# Editing an antibody Fv against an EthD domain

The starting design is an antibody Fv modelled against an EthD domain-containing protein from leotiomyceta.

Starting design: VH: EVQLVESGGGLVKPGGSLRLSCAASGFTFSDYMMHWVRQTPEKRLEWVATIWPGGDDKYFPDSVKGRFTISRDNAKNSLYLQMNSLRAEDTAVYYCARSKLDETEGIYIGMDVWGQGTTVTVSS VL: DIVMTQTPLSLSVTPGQPASISCKSSQRLLSLFGTTFLNWYLQKPGQSPQLLIYYASNRASGVPDRFSGSGSGTDFTLKISRVEAEDVGVYYCMQSVRIKKTFGGGTKVEIK

Target: MATVILQYPVGHDFDIEYYVKTHLPIADKVWGPEGLKSWEVIKLGGESPYQIYTVLKWESAAAFQKAAVSEGAKVVQDDVKNFTTAAPVLVFGEAVGAS

Predicted complex (target, then binder):
């Protein structure tokens, strides 16, 4: 199981309702067959330099790597303009503990 | 110390076949996505094939799809390009290359190591 | 296919002077993950290509800081702040935003 975190910086408009109700379902439809297992959107507060974290759980690192360059990725990328002008900062990792 | 060495180039007539090999050393070959890139006599660089570390996922441009196939033998640290139904336009220096893995973002970037190339000439 | 257009086709530079090379793509190279899949390569005379820049602006290991990459979207630039004799060769941009890779036509840099 591989984890990808998209960190969207503050200072940009961000349509959270569209993102959760429309964009993530598009991504889930495109990438579910490619190994995307779950997504979670976290609205950050306080003094964070980021306003939104999106946590994506993938079947494997290889599944994520292939999905990222797939033709389906274009569908997801083309929808970004509908909710934000921010470019996310991507971090890749693996869970080393959970409850 | 990281090395890629191509072999198998030569002169072949149109419609013929060749098999190129690329021997890898100095790194864990089975961890890397691998490519073939060719350089035409006009010095243009053209991507020819990509194969993922597991060997099952392979990609080609339309210009060679159905004529070329890529394979790898991870136990022998070797990459191969089978070229069939060769045409004059396939004349080029063929390079093998590996992608660099960005461990922070978990994605492959650029081709950080290239071989010295092997020359294929398709001529009557 | 994403078309990569380089200008100029050739460049003659006095040693120690700056050089600038443009690469334009027919589509945006920004991934949905915030990375820009634009690479620069140098092919020195008689050698194979070597990676100079990845992610539009990151220098590959061992690349001198006189090389810098910039740009976003569809417009990208490689700059050499002070050209040295060892910088002679053909420079190529390449996109890898998707699995299909395409290269620019190349820019020959030579010393006058």
């Amino acid at each position: 199981m591989a984890t990808v975190i998209l960190q969207y910086p503050v200072g940009h408009d961000f349509d959270i309702e569209y993102y959760v109700k429309t964009h993530l379902p598009i991504a889930d439809k495109v990438w579910g067959p490619e190994g995307l297992k779950s997504w979670e959107v976290i609205k950050l507060g306080g003094e964070s330099p980021y306003q939104i974290y999106t946590v994506l759980k993938w079947e494997s690192a290889a599944a994520f790597q292939k999905a990222a360059v797939s033709e389906g990725a274009k569908v997801v990328q083309d929808d970004v303009k509908n909710f934000t002008t921010a470019a996310p900062v991507l971090v890749f990792g693996e869970a080393v503990g959970a409850s | 110390e990281v090395q890629l060495v191509e072999s198998g180039g030569g002169l072949v007539k149109p419609g013929g076949s060749l098999r190129l090999s690329c021997a890898a050393s100095g790194f864990t070959f089975s961890d890397y996505m691998m490519h073939w890139v060719r350089q035409t006599p006009e010095k243009r660089l053209e991507w020819v094939a990509t194969i993922w570390p597991g060997g099952d996922d392979k990609y080609f441009p339309d210009s060679v799809k159905g004529r070329f196939t890529i394979s790898r033998d991870n136990a022998k640290n070797s990459l191969y390009l089978q070229m069939n139904s060769l045409r004059a336009e396939d004349t080029a220096v063929y390079y093998c290359a590996r992608s660099k893995l960005d461990e922070t973002e978990g994605i492959y970037i650029g081709m950080d190591v290239w071989g010295q190339g092997t020359t294929v000439t398709v001529s009557s | 296919d994403i078309v990569m257009t380089q200008t100029p086709l050739s460049l003659s530079v006095t040693p120690g002077q700056p050089a600038s090379i443009s690469c334009k793509s027919s589509q945006r190279l920004l991934s949905l993950f915030g990375t820009t899949f634009l690479n620069w390569y140098l092919q020195k005379p008689g050698q194979s290509p070597q990676l100079l820049i990845y992610y539009a602006s990151n220098r590959a290991s061992g690349v001198p800081d006189r090389f810098s990459g910039s740009g976003s979207g569809t417009d990208f630039t490689l700059k050499i702040s002070r050209v040295e004799a060892e910088d002679v060769g053909v420079y190529y941009c390449m996109q890898s935003v998707r699995i299909k890779k395409t290269f620019g036509g190349g820019t020959k840099v030579e010393i006058k």

Structures and outcomes alike come from computed predictions, not measurements. Binder residues carry H: (heavy chain) or L: (light chain), target residues have no prefix, and numbering is sequential along each chain.

In CDR-L1, L:Leu32 and L:Phe33 sit against a largely hydrophobic patch around Trp31. CDR-H3 reaches from helical Gln65 to the strand bearing Leu90 and Phe92. CDR-H2 meets Gln65 and Lys66, while CDR-L3 meets Val69 and Lys74.

## Trial 1: H:Y108L

Problem: H:Tyr108, in CDR-H3, rests against Gln65. Verdict on leucine here?

Solution: Predicted to be detrimental, so tyrosine stays. No reliable pose emerges to show new contacts. Leucine may be a poor substitute for a flat ring against glutamine.

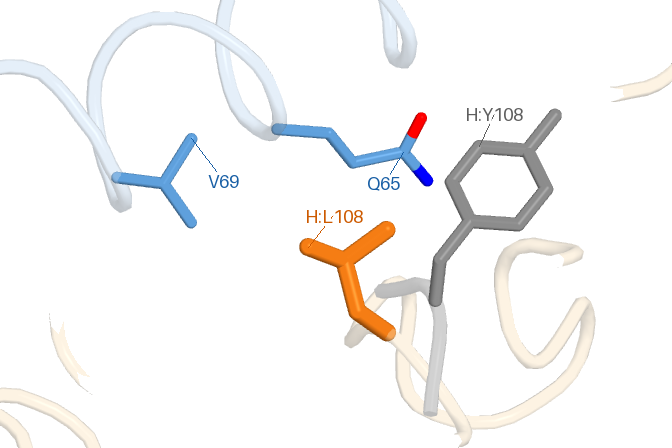
H:Y108L beside Gln65 and Val69, with the old side chain gray, the new one orange and target residues blue. Throughout, dashed lines are the polar contacts of just the one model drawn; the text goes by what most predictions agree on, which may be fewer bonds.

## Trial 2: H:Y108T

Problem: What's the verdict on replacing the same tyrosine, against Gln65, with small, polar threonine?

Solution: Unfavourable, with weaker predicted binding, and the edit is dropped. The pose is again uncertain, but a hydroxyl without the ring's reach seems insufficient.

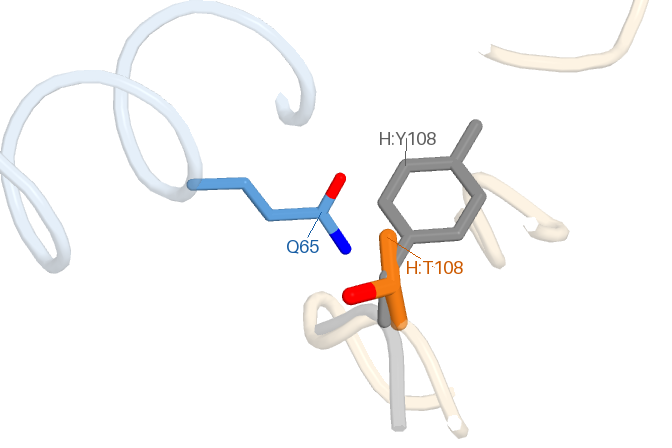
H:Y108T beside the target's Gln65.

## Trial 3: H:W52I

Problem: H:Trp52, in CDR-H2, lies against Gln65 and Lys66. Where does an isoleucine variant stand relative to the best design so far?

Solution: Behind it in the prediction, so tryptophan stays. The variant cannot be placed confidently. Isoleucine probably covers less of this helix than the broad indole does.

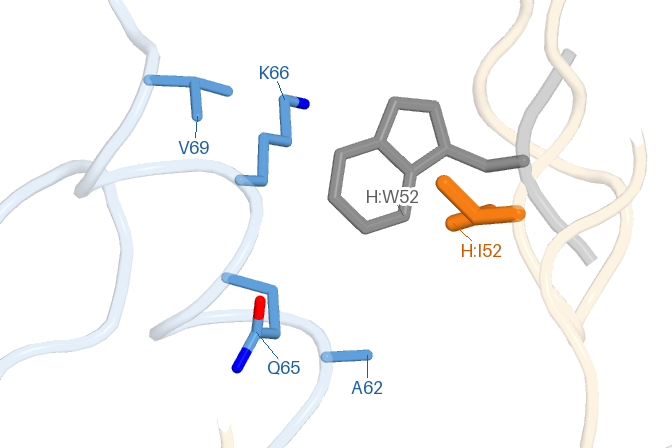
H:W52I with Ala62, Gln65, Lys66 and Val69.

## Trial 4: L:L30H

Problem: L:Leu30, in CDR-L1, only grazes Gln77. Verdict on the more polar histidine?

Solution: Computed as detrimental, and leucine remains. There is no dependable pose, and so faint an original contact does not explain the loss.

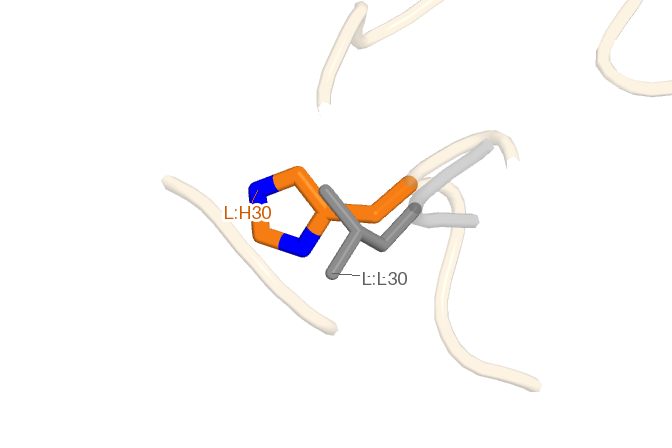
L:L30H, with no target residue near enough to draw.

## Trial 5: H:D57E

Problem: H:Asp57, in CDR-H2, touches Lys66 and forms a salt bridge with it. What's the verdict on glutamate?

Solution: Unfavourable: modelled binding weakens, so aspartate is kept. The new contacts are uncertain. Since the charge is unchanged, the extra methylene may misplace the carboxylate.

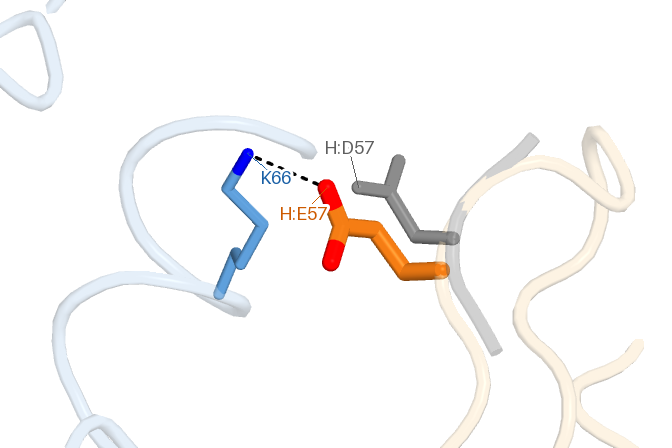
H:D57E beside the target's Lys66.

## Trial 6: L:R98W

Problem: L:Arg98, in CDR-L3, leans on Lys74. Where does tryptophan leave the design?

Solution: Predicted to be level with the best design so far, which keeps arginine. Tryptophan touches Val69, Ala73, Lys74 and Gln77. However, H:Thr104 loses its backbone hydrogen bond with Phe92, H:Glu105 leaves Leu90, and H:Ile107 leaves Phe64. The local gain may be cancelled by these losses in CDR-H3.

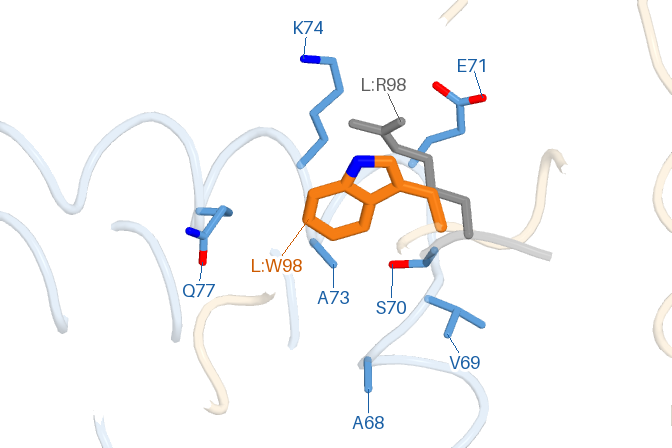
L:R98W among target residues including Val69, Ala73, Lys74 and Gln77.

## Trial 7: L:L32V

Problem: L:Leu32 contacts Trp31, Ala73, Val76 and Gln77, with a backbone hydrogen bond to Gln77. Verdict on the shorter valine?

Solution: Predicted to be beneficial, and the edit is carried forward. Valine still meets Trp31, Val76 and Gln77, though the Ala73 contact and hydrogen bond are absent from this model. Those losses do not explain a gain, but a compact side chain may fit more comfortably.

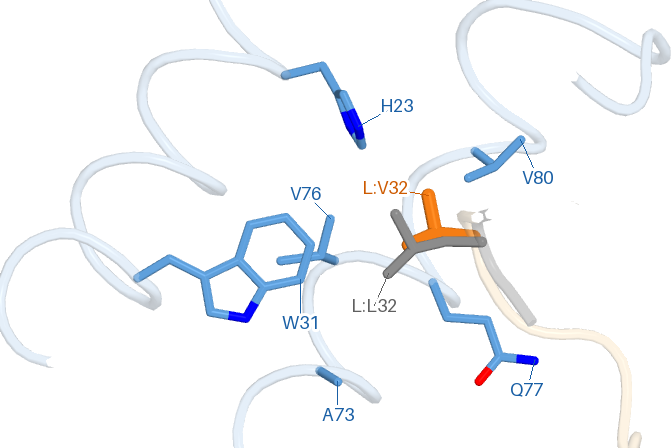
L:L32V with His23, Trp31, Ala73, Val76, Gln77 and Val80.

## Trial 8: H:W52I

Problem: With L:Val32 in place, what's the verdict on exchanging H:Trp52, against Gln65 and Lys66, for isoleucine?

Solution: Unfavourable, with weaker binding expected, so tryptophan remains. Isoleucine makes no lasting target contact. H:Tyr108 gains a hydrogen bond to Gln65, which apparently cannot make up for the lost indole packing.

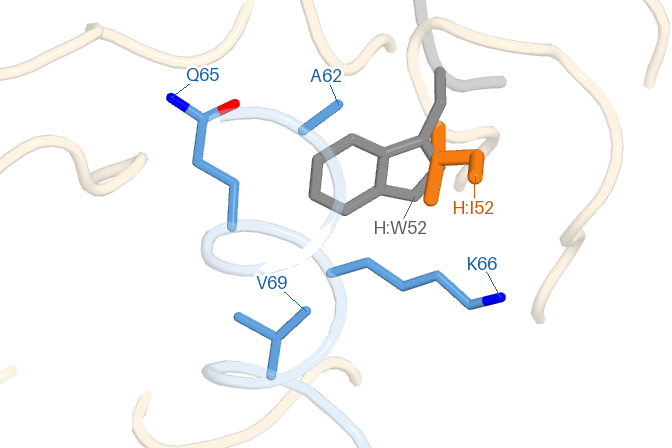
H:W52I near Ala62, Gln65, Lys66 and Val69.

## Trial 9: L:F33L

Problem: L:Phe33 nestles among Leu6, Trp31, Phe64, Ala68 and Leu90. Where does a leucine variant stand?

Solution: Far behind the best design so far in predicted binding, and it is set aside. No trustworthy pose results. This pocket probably needs the ring's size and shape as well as its hydrophobicity.

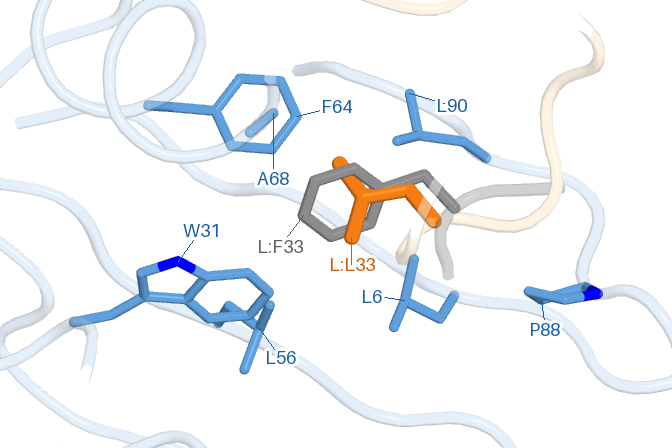
L:F33L among target residues including Leu6, Trp31, Phe64, Ala68 and Leu90.

## Trial 10: H:Y108V

Problem: H:Tyr108 still rests against Gln65. Verdict on valine?

Solution: Detrimental by prediction, so tyrosine is retained. Valine also touches Gln65, and L:Arg98 picks up Glu71, so the contacts alone do not explain the drop. With leucine, threonine and valine all behind, the large aromatic side chain seems to matter.

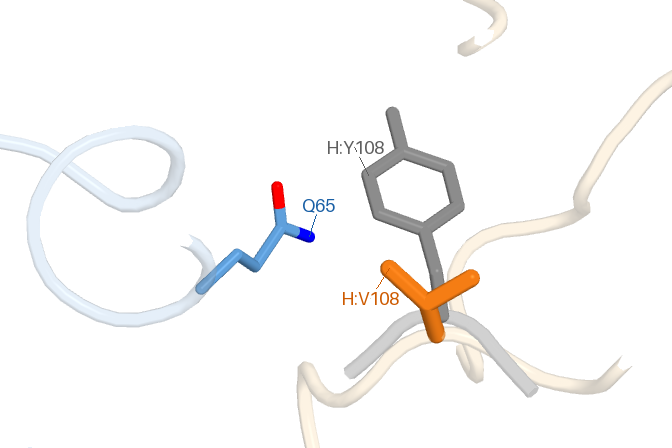
H:Y108V next to the target's Gln65.

## Trial 11: H:E105T

Problem: H:Glu105, in CDR-H3, lies against Leu90. What's the verdict on threonine?

Solution: Favourable: predicted binding improves, and the edit joins L:L32V. Threonine keeps the Leu90 contact, and H:Ile107 now reaches Leu90 too. A short, uncharged side chain probably suits this hydrophobic strand residue better than a carboxylate does.

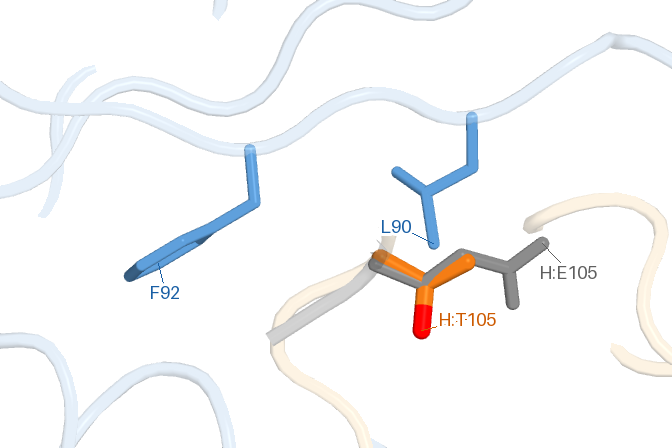
H:E105T with the target's Leu90 and Phe92.

## Trial 12: H:T104V

Problem: H:Thr104, in CDR-H3, shares a backbone-to-backbone hydrogen bond with Phe92. Where does valine put the design?

Solution: Level with the best design so far, as computed, so threonine stays. Valine makes the same bond, suggesting that the side-chain hydroxyl contributes little.

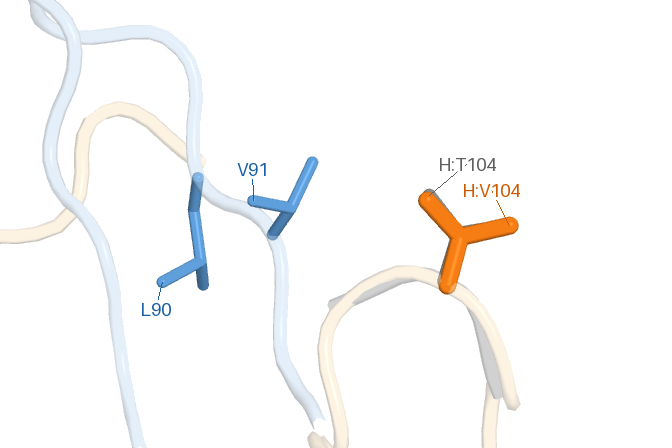
H:T104V with the target's Leu90 and Val91.

## Trial 13: L:T35I

Problem: L:Thr35, in CDR-L1, has no consistent contact with the target. Verdict on isoleucine?

Solution: Predicted to be strongly beneficial, and the edit is carried forward. Isoleucine reaches Leu90, while H:Leu101 gains contact with Gln65 and L:Phe37 with Val69. The larger, nonpolar side chain likely extends the hydrophobic cluster around Leu90 and may help seat both chains.

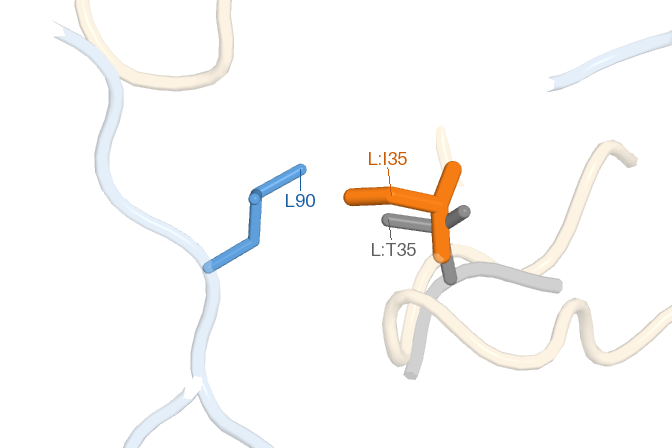
L:T35I beside the target's Leu90.

## Trial 14: L:V32L

Problem: L:Val32 now touches Trp31, Val76, Gln77 and Val80, with a backbone hydrogen bond to Gln77. What's the verdict on returning to leucine?

Solution: Very unfavourable, with much weaker predicted binding, so valine stays. Leucine loses Val80 but keeps the other contacts, and neighbouring L:Phe33 loses a contact with Val4. The longer side chain may nudge that ring outward, which would also fit trial 7.

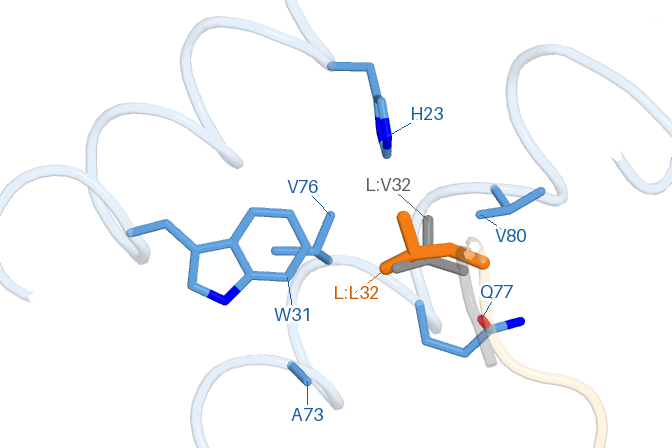
L:V32L with His23, Trp31, Ala73, Val76, Gln77 and Val80.

## Trial 15: H:T104I

Problem: H:Thr104 still pairs its backbone with that of Phe92. Where does a bulkier isoleucine variant stand?

Solution: Predicted to be level with the best design so far, and it is not adopted. As with valine, the hydrogen bond persists, so this position appears to work through its main chain.

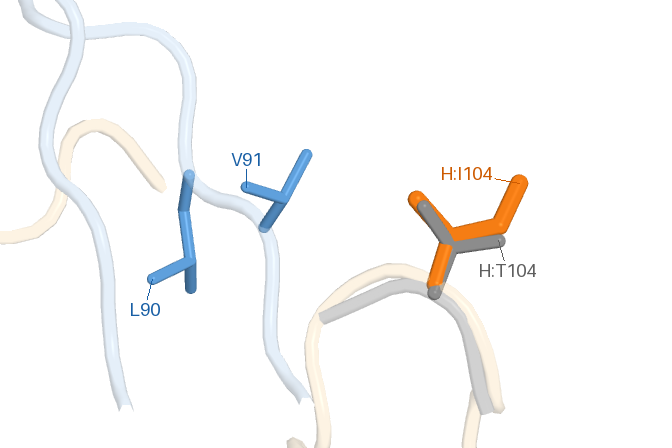
H:T104I near the target's Leu90 and Val91.

## The final design

The best design overall carries L:L32V, H:E105T and L:T35I. It has a confidently modelled interface and is predicted to bind far better than the start.

Final design: VH: EVQLVESGGGLVKPGGSLRLSCAASGFTFSDYMMHWVRQTPEKRLEWVATIWPGGDDKYFPDSVKGRFTISRDNAKNSLYLQMNSLRAEDTAVYYCARSKLDETTGIYIGMDVWGQGTTVTVSS VL: DIVMTQTPLSLSVTPGQPASISCKSSQRLLSVFGITFLNWYLQKPGQSPQLLIYYASNRASGVPDRFSGSGSGTDFTLKISRVEAEDVGVYYCMQSVRIKKTFGGGTKVEIK

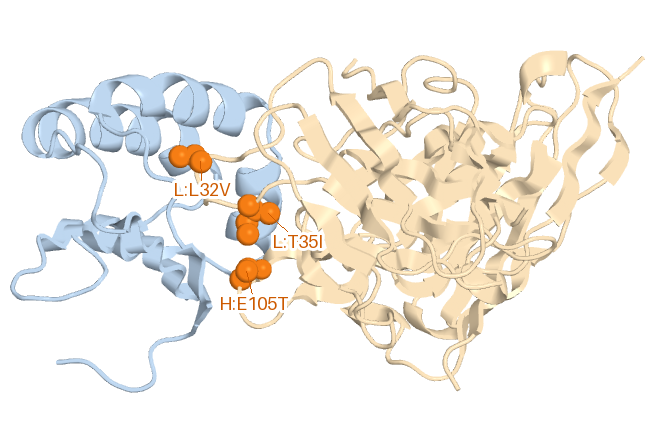
The whole final complex, with the target pale blue, the binder pale orange and side chains that differ from the start as orange spheres.

## What this target wants from a binder

On the target's hydrophobic surface, the predictions favour aromatic L:Phe33 among Leu6, Trp31 and Phe64, with compact L:Val32 beside it. Around Leu90, they favour nonpolar L:Ile35 and small, uncharged H:Thr105.

Along Gln65 and Lys66, they favour the broad rings of H:Trp52 and H:Tyr108 and the short acidic side chain of H:Asp57. The backbone bond from H:Thr104 to Phe92 tolerates valine or isoleucine.

The predictions argue against swapping those aromatic residues for smaller ones, lengthening L:Val32 or H:Asp57, placing glutamate against Leu90, or replacing L:Leu30 with histidine. Extra contacts from tryptophan in place of L:Arg98 come with losses elsewhere and bring no predicted advantage.